# Minibinder swaps against a sigma-70 family factor

The target was a sigma-70 family RNA polymerase sigma factor from Planctomycetia.

Target sequence: MIKSVGAFVSDTLTDAEIVRGLRQGDRRAWERLCKQYSPRVWRYVARLVGQNEEVVAEVFQETMLAVAKSGRNLENDSRLWPWLAAISHNQTALYWRKNARIRRLDVKSVPSDSTLPPTPLELLLQAEKVQLVRTLLAEMNADAVTLLSAKYLDGLSITEIVELMGGTQESVRSRLARARRDFRARFERVCQESDQPALPTVEERTPPEGKYA

Starting binder: MSKKEKLEELKKKLKEIEAWVKFLIKIFKADDDKDDDSKSFLKSLKMIAEFLKDFLDLVEKFIKILKK

Here is the predicted structure of the unmutated complex.
């Protein structure tokens, strides 16, 4: 569908053609990369840094500068999106490191004493919790985040992910499952630490009666 | 800031929250984990998504009224 609608004259290049040109410093390959991939890079950055368009533009600019500096290091058989997404992820991670107070906020940011049934709803509507998700993703491996974004934010099928990023359907499914478990563990740990009183100590389970074996 | 501008900003924030709630739902739904806490959390997320959908529809209606 996507390629079959490309009219008489296709002005898109394959990843292999772009990679070859980038490795040679060819200006046309850079222009094609930007034309073909900038909208996807922009969307990826915007999702991971938030709604502030000035911030998105700054991170996007830093991302594209880093891309320009890295093109000659590509392997001939590289797929462009995993490479672009890794650079984009690194730039979003740098952004969140500069905003360190968000990490401190999420550990002790317990909603105030509301006992109303909409309380779980209010928790998720708070901007801090959306930022928590972003900071957790920024701490994860770039490959894992790229897969989660493609599948669950972009809505791509497994087949489409294989076409975009390479691999086999089986390898993509396995890597997605691992990425989901990693994110879930990080998310549950943070949520439990903010709610949970200190666990009973081992000494509490073996009271000091002096008769235990 | 006008009432219309405040509603547009609210709509934008709610759409962002809805997107991340759907993301969480997909992640937690995809696992075969049968933990009761995970099932309760997933149920809460689904309720939030339904609420956000309805609220966004309402906000959109008010924005359209104010365009007159």
């Amino acid at each position: 569908m996507i390629k079959s609608v490309g009219a008489f004259v296709s002005d898109t290049l394959t990843d292999a053609e772009i990679v070859r040109g980038l490795r040679q410093g060819d200006r046309r390959a850079w222009e094609r990369l930007c034309k073909q991939y900038s909208p996807r890079v922009w969307r990826y950055v915007a999702r991971l840094v938030g709604q502030n368009e000035e911030v998105v533009a700054e991170v996007f600019q830093e991302t594209m500068l880093a891309v320009a500096k890295s093109g000659r290091n590509l392997e001939n058989d590289s797929r462009l999106w995993p490479w672009l997404a890794a650079i984009s992820h690194n730039q979003t991670a740098l952004y969140w490191r500069k905003n360190a107070r968000i990490r401190r906020l999420d550990v002790k940011s317990v909603p105030s004493d509301s006992t109303l049934p909409p309380t779980p709803l209010e928790l998720l509507l708070q901007a801090e919790k959306v930022q928590l998700v972003r900071t957790l993703l920024a701490e994860m491996n770039a490959d894992a985040v790229t897969l989660l974004s493609a599948k669950y934010l972009d809505g791509l099928s497994i087949t489409e992910i294989v076409e975009l990023m390479g691999g086999t359907q089986e390898s993509v499914r396995s890597r997605l499952a691992r990425a989901r478990r990693d994110f879930r563990a990080r998310f549950e740990r943070v949520c439990q630490e903010s709610d949970q009183p200190a666990l009973p100590t081992v000494e509490e389970r073996t009271p000091p009666e002096g008769k235990y074996a | 800031m006008s009432k219309k501008e405040k509603l547009e900003e609210l709509k934008k924030k709610l759409k962002e929250i809805e997107a991340w709630v759907k993301f969480l739902i997909k992640i937690f739904k995809a696992d075969d984990d049968k933990d009761d806490d995970s099932k309760s959390f997933l149920k809460s997320l689904k309720m939030i998504a339904e609420f956000l959908k309805d609220f966004l529809d309402l906000v959109e209606k008010f924005i359209k009224i104010l365009k007159k």

All structures and binding outcomes here came from computation, not measurement.

## Helix 1 and the adjoining loop

Step 1 was F23L+I27D+F28S, and predicted binding went sharply downward. In the parent sequence, F23 had rested against target V133, L137, L148, Y152, L153 and F183, I27 against Y152, R180 and F183, and F28 against R184 and F187. The variant could not be placed reliably on the target. Shrinking two aromatics and putting a charge near a greasy surface probably removed too much hydrophobic contact. The swaps were dropped.

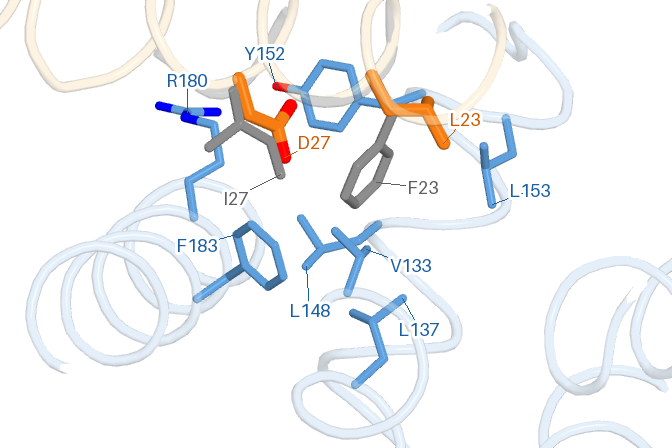
F23L and I27D laid onto the earlier pose near target L148, Y152, R180 and F183, with old side chains gray, new ones orange and target residues blue. In every panel, a dashed line is a polar contact in that particular model; the text goes by what most predictions agree on, which may be fewer bonds.

The F28H+D37N variant in step 2 was predicted to bind more strongly and became the parent sequence. H28 kept contact with target R184 but left F187, and binder S38 lost its hydrogen bond to R184. Position 37 had no lasting target contact either way. A more polar ring may suit a spot beside arginine, but the contacts showed no clear gain, and neither swap was tried alone.

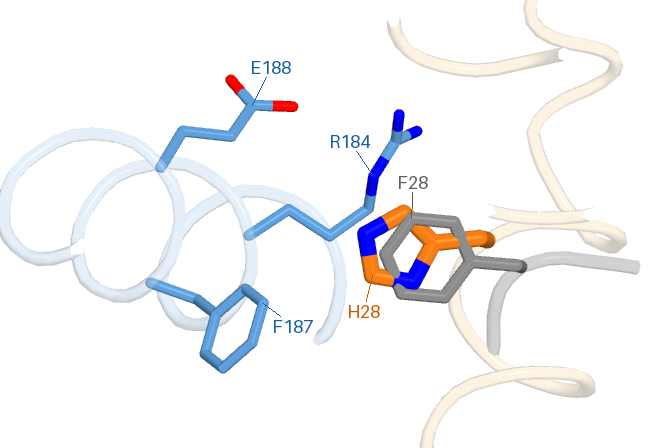
F28H beside target R184, F187 and E188.

Following I17W+H28F in step 3, modelled binding was weaker, so the parent sequence stayed. The bulkier W17 met target Q126 where isoleucine had met A127. F28 recovered target F187 and the S38 hydrogen bond returned, but binder I27 lost its packing against R184 and D31 its salt bridge to it. That fitted a preference for H28, though the tryptophan could equally have been responsible.

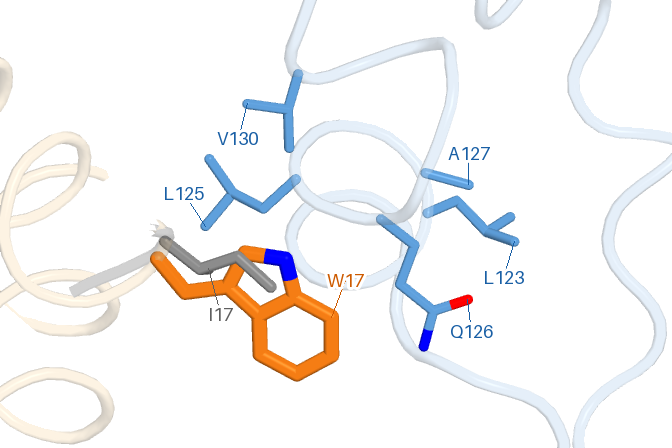
I17W near target Q126, A127 and V130.

Step 4 brought E16H+W20Q and a steep fall in predicted binding, and was discarded. E16 had touched target Q51 and formed a salt bridge with R134, while W20 had spread across R47, V130, V133, L137 and L153. No dependable binding mode emerged afterward. Histidine lacks the negative charge and glutamine the broad nonpolar face, so either loss could have mattered.

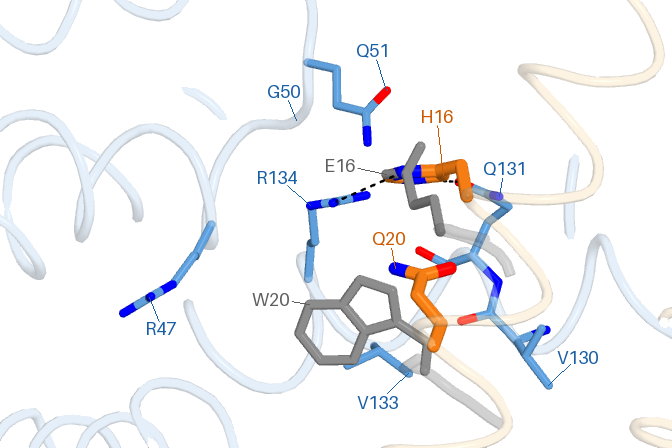
W20Q and E16H near target R47, Q51, V130, V133 and R134.

## The loop and the flanks of the helices

The D36Y variant in step 5 was a weaker predicted binder than the parent sequence and was set aside. Neither side chain held a target contact, but binder D31 lost its salt bridge to target R180. The effect was presumably indirect, perhaps through the shape or charge of this aspartate-rich loop.

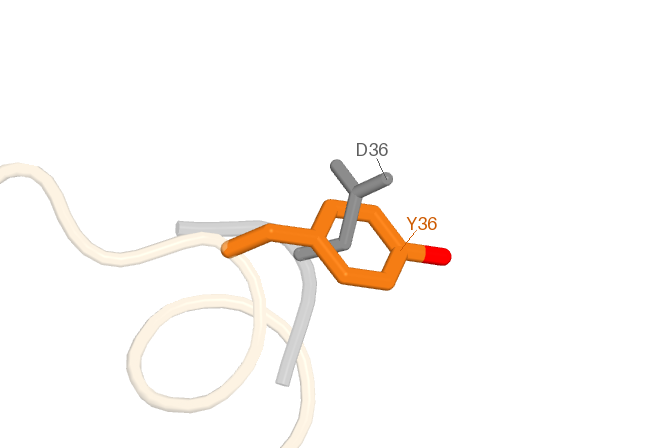
D36Y, with no target residue close enough to draw.

Following E9K in step 6, the target was expected to be bound about as well as before, and the swap was not kept. Neither residue engaged the target, which probably explained why reversing the charge mattered so little.

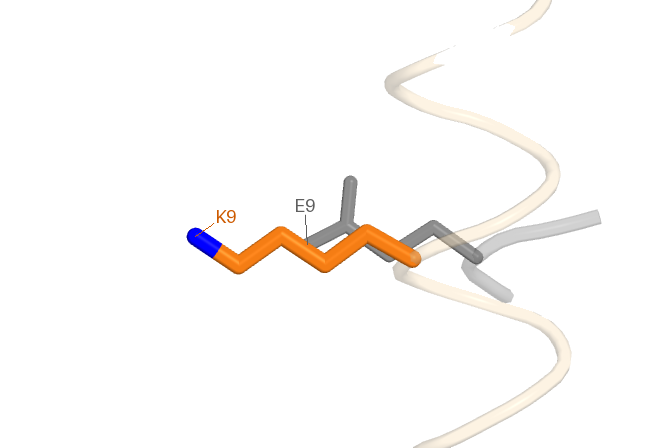
E9K, with no target residue in drawing range.

Step 7 combined D36Y+I48Y+L58E, and computed binding dropped a long way, leaving the parent sequence in place. On helix 2, Y48 lay against target L121 where isoleucine had touched Q126. Positions 36 and 58 made no persistent target contacts before or after. D36Y had already hurt alone, and a bulky ring or a new charge may also have disturbed packing between the binder's helices.

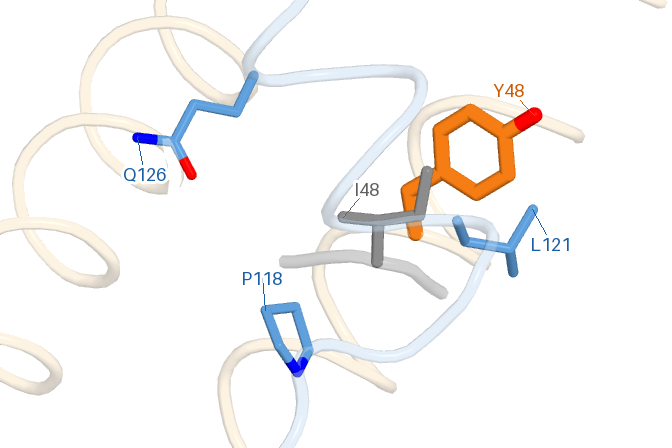
I48Y near target P118, L121 and Q126.

The A30Y+L52V variant in step 8 was a much weaker binder in the model and was rejected. Y30 kept alanine's contact with target R180 and added Y152, while V52 lost leucine's faint touch on L123. Binder K26 gained a hydrogen bond to the target's Y152 backbone and D31 settled against R184, but D33 lost its salt bridge to R184. That lost charge pair, or weaker internal packing by valine, may have outweighed the additions.

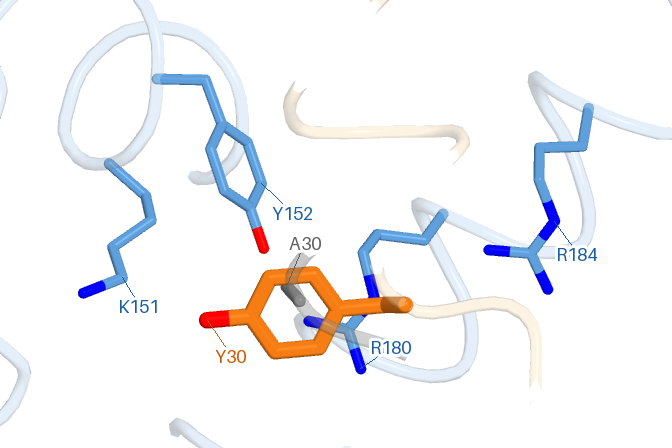
A30Y near target K151, Y152, R180 and R184.

## The hydrophobic patch and its rim

Following K13A+A19L+S40A in step 9, predicted binding improved, and all three swaps entered the parent sequence. A19 had only grazed target L153, whereas leucine packed against both L153 and R47. A13 brushed target Q51, which lysine had not, and position 40 remained out of contact. Extending the nonpolar surface beside binder W20 was a plausible cause, although both alanines could also have stabilized their helices.

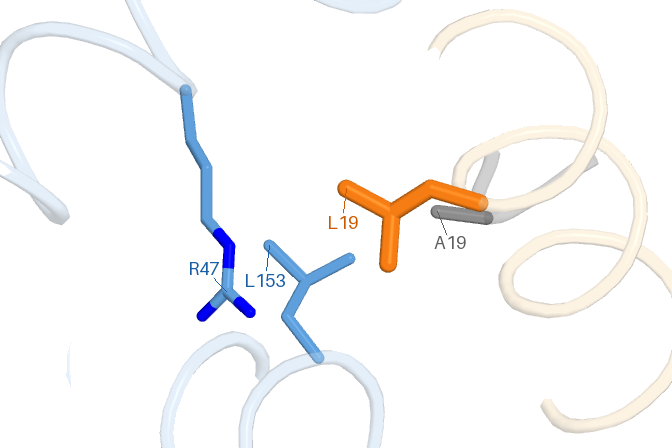
A19L beside target R47 and L153.

Step 10 was D31N+D33N+L52F, and predicted binding moved downward, so it was not carried forward. D31 had formed salt bridges with target R180 and R184, and D33 with R184. The asparagines stayed against those arginines, N33 with a hydrogen bond, but could not pair charges. F52 turned a glancing contact with target L123 into packing on P118, L123 and Q126. Among other shifts, binder H28 gained target F187, while L19 lost R47 and I27 lost R184. Neutralizing the loop plausibly cost more than the new packing returned.

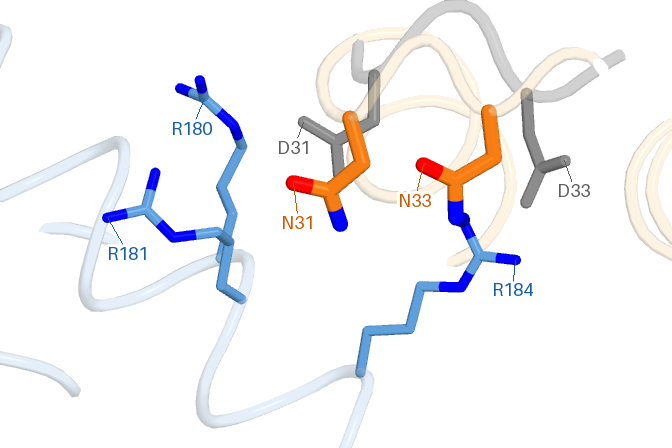
D31N and D33N near target R180, R181 and R184.

The F23L+L45I variant in step 11 was predicted to bind far more weakly and was dropped. F23 had been nestled among target L148, Y152, L153 and F183, while L45 had just skimmed Q126. The model found no convincing placement for the variant. Position 23 was the likelier cause, given how much more it touched.

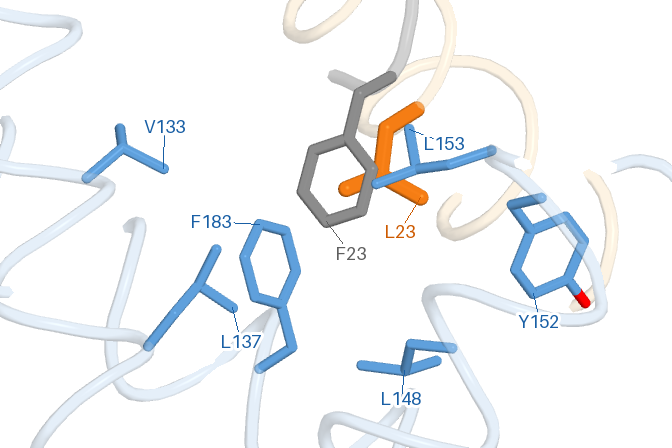
F23L among target L148, Y152, L153 and F183.

Following F23L alone in step 12, modelled binding was again far worse than for the parent sequence, which kept F23. With no trustworthy complex here either, this swap was enough to account for the previous result. Leucine is hydrophobic too, so the site apparently needed phenylalanine's size or flat ring against target Y152 and F183.

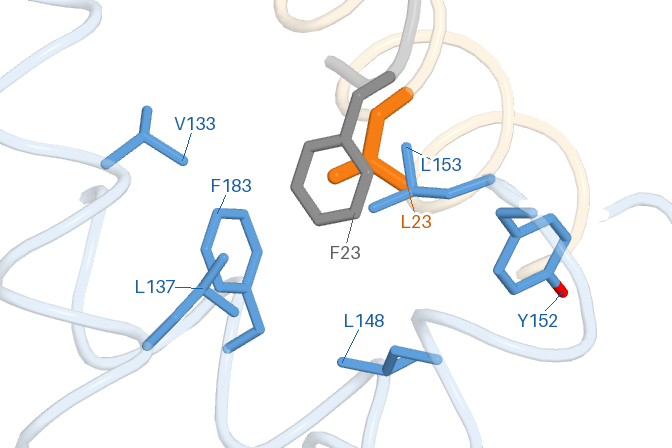
F23L alone, surrounded by target V133, L137, L148, Y152, L153 and F183.

## Helix 2 and the polar edge

Step 13 was V59K, and predicted binding went upward, making this the new parent sequence. Neither valine nor lysine had a stable target contact, but the binder shifted its position. Binder L10 gained target L123, F23 gained L137, and I17 moved from A127 to Q126. Meanwhile L19 lost target R47 and D31 lost its salt bridge to R180. The benefit seemed to come from this reseating, though the contacts did not reveal why lysine prompted it.

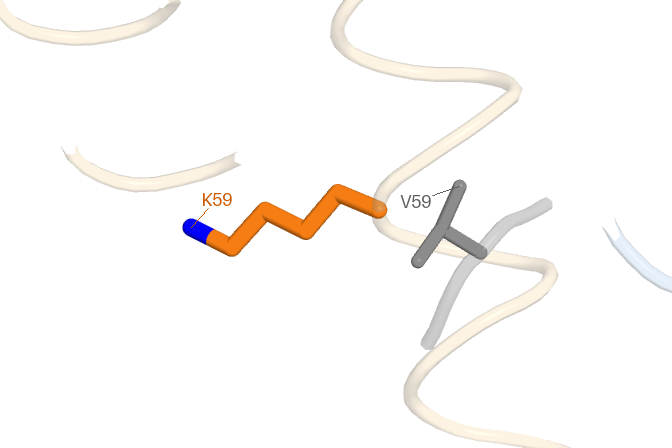
V59K with the old binder laid onto the new pose and no target residue near enough to draw.

The E16D variant in step 14 was about level with the parent sequence in predicted binding and was not adopted. The shorter aspartate lost the hydrogen bond to target Q51 but still touched it and kept the salt bridge to R134. Charge therefore seemed to matter more here than length.

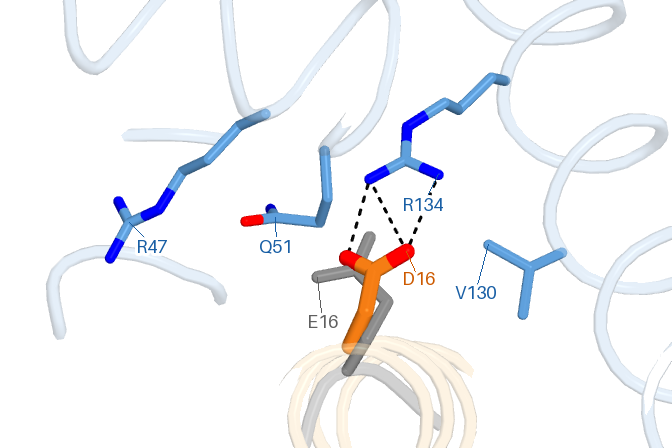
E16D near target R47, Q51, V130 and R134.

Following D36Y+I48Y+L56I in step 15, computed binding was much worse, and the swaps were discarded. Position 48 lay against target F187 as either residue, while 36 and 56 stayed clear of the target. Binder D31 gained target R184 and M47 gained F187, but F23 lost V133 and S44 lost E188. Both variants containing I48Y fared very poorly, but both also carried D36Y and a third swap, so its share remained uncertain.

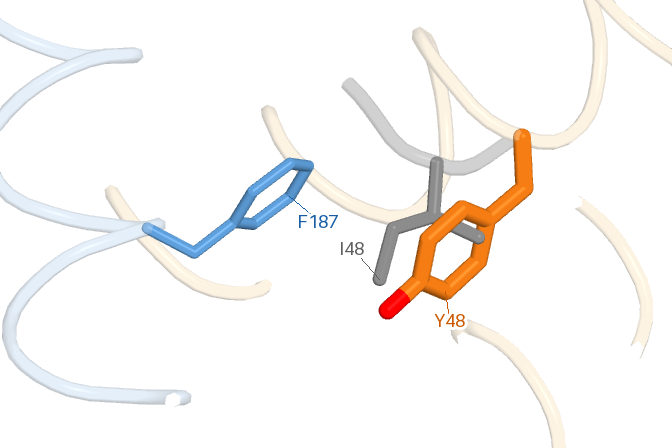
I48Y beside target F187.

## What this target wants from a binder

The best design came from step 13. It carried K13A+A19L+F28H+D37N+S40A+V59K and was predicted to bind far better than the start, with a confidently modelled interface.

Final binder: MSKKEKLEELKKALKEIELWVKFLIKIHKADDDKDDNSKAFLKSLKMIAEFLKDFLDLKEKFIKILKK

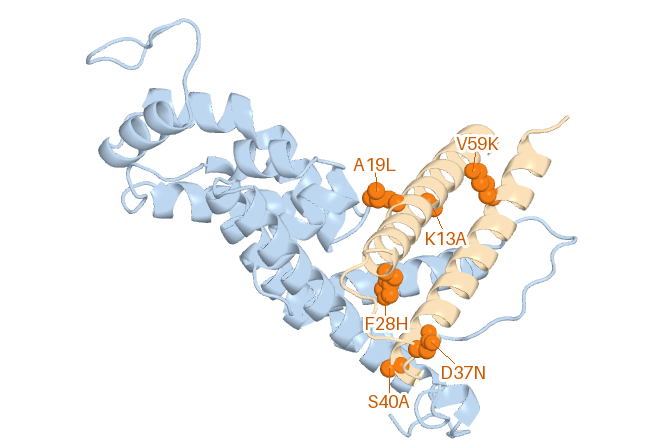
The final complex, with the target pale blue, the binder pale orange and side chains changed from the start shown as orange spheres.

The predictions favored a hydrophobic helix 1 face over target V130, V133, L137, L148, Y152, L153 and F183. Binder F23 had the clearest support, with W20, L24 and I27 packed around it. L19 and H28 suited the rim, although each arrived with other swaps.

Around that patch, they favored acidic side chains facing the target's arginines: glutamate or aspartate at binder position 16 for R134, and loop aspartates at 31 to 33 for R180 and R184. In the final model, helix 2 added nonpolar contacts from M47, I48, F51 and L58, plus salt bridges from K43, D54 and K61 to target D195, K129 and E122, mostly untested by swaps. Lysine was preferred to valine at binder position 59 despite lying off the interface.

The clearest swaps to avoid were F23L and D36Y. The predictions also disfavored combinations that made positions 20 or 27 polar, neutralized D31 and D33, or put large aromatics at 17, 30 or 48, even when those rings made new contacts.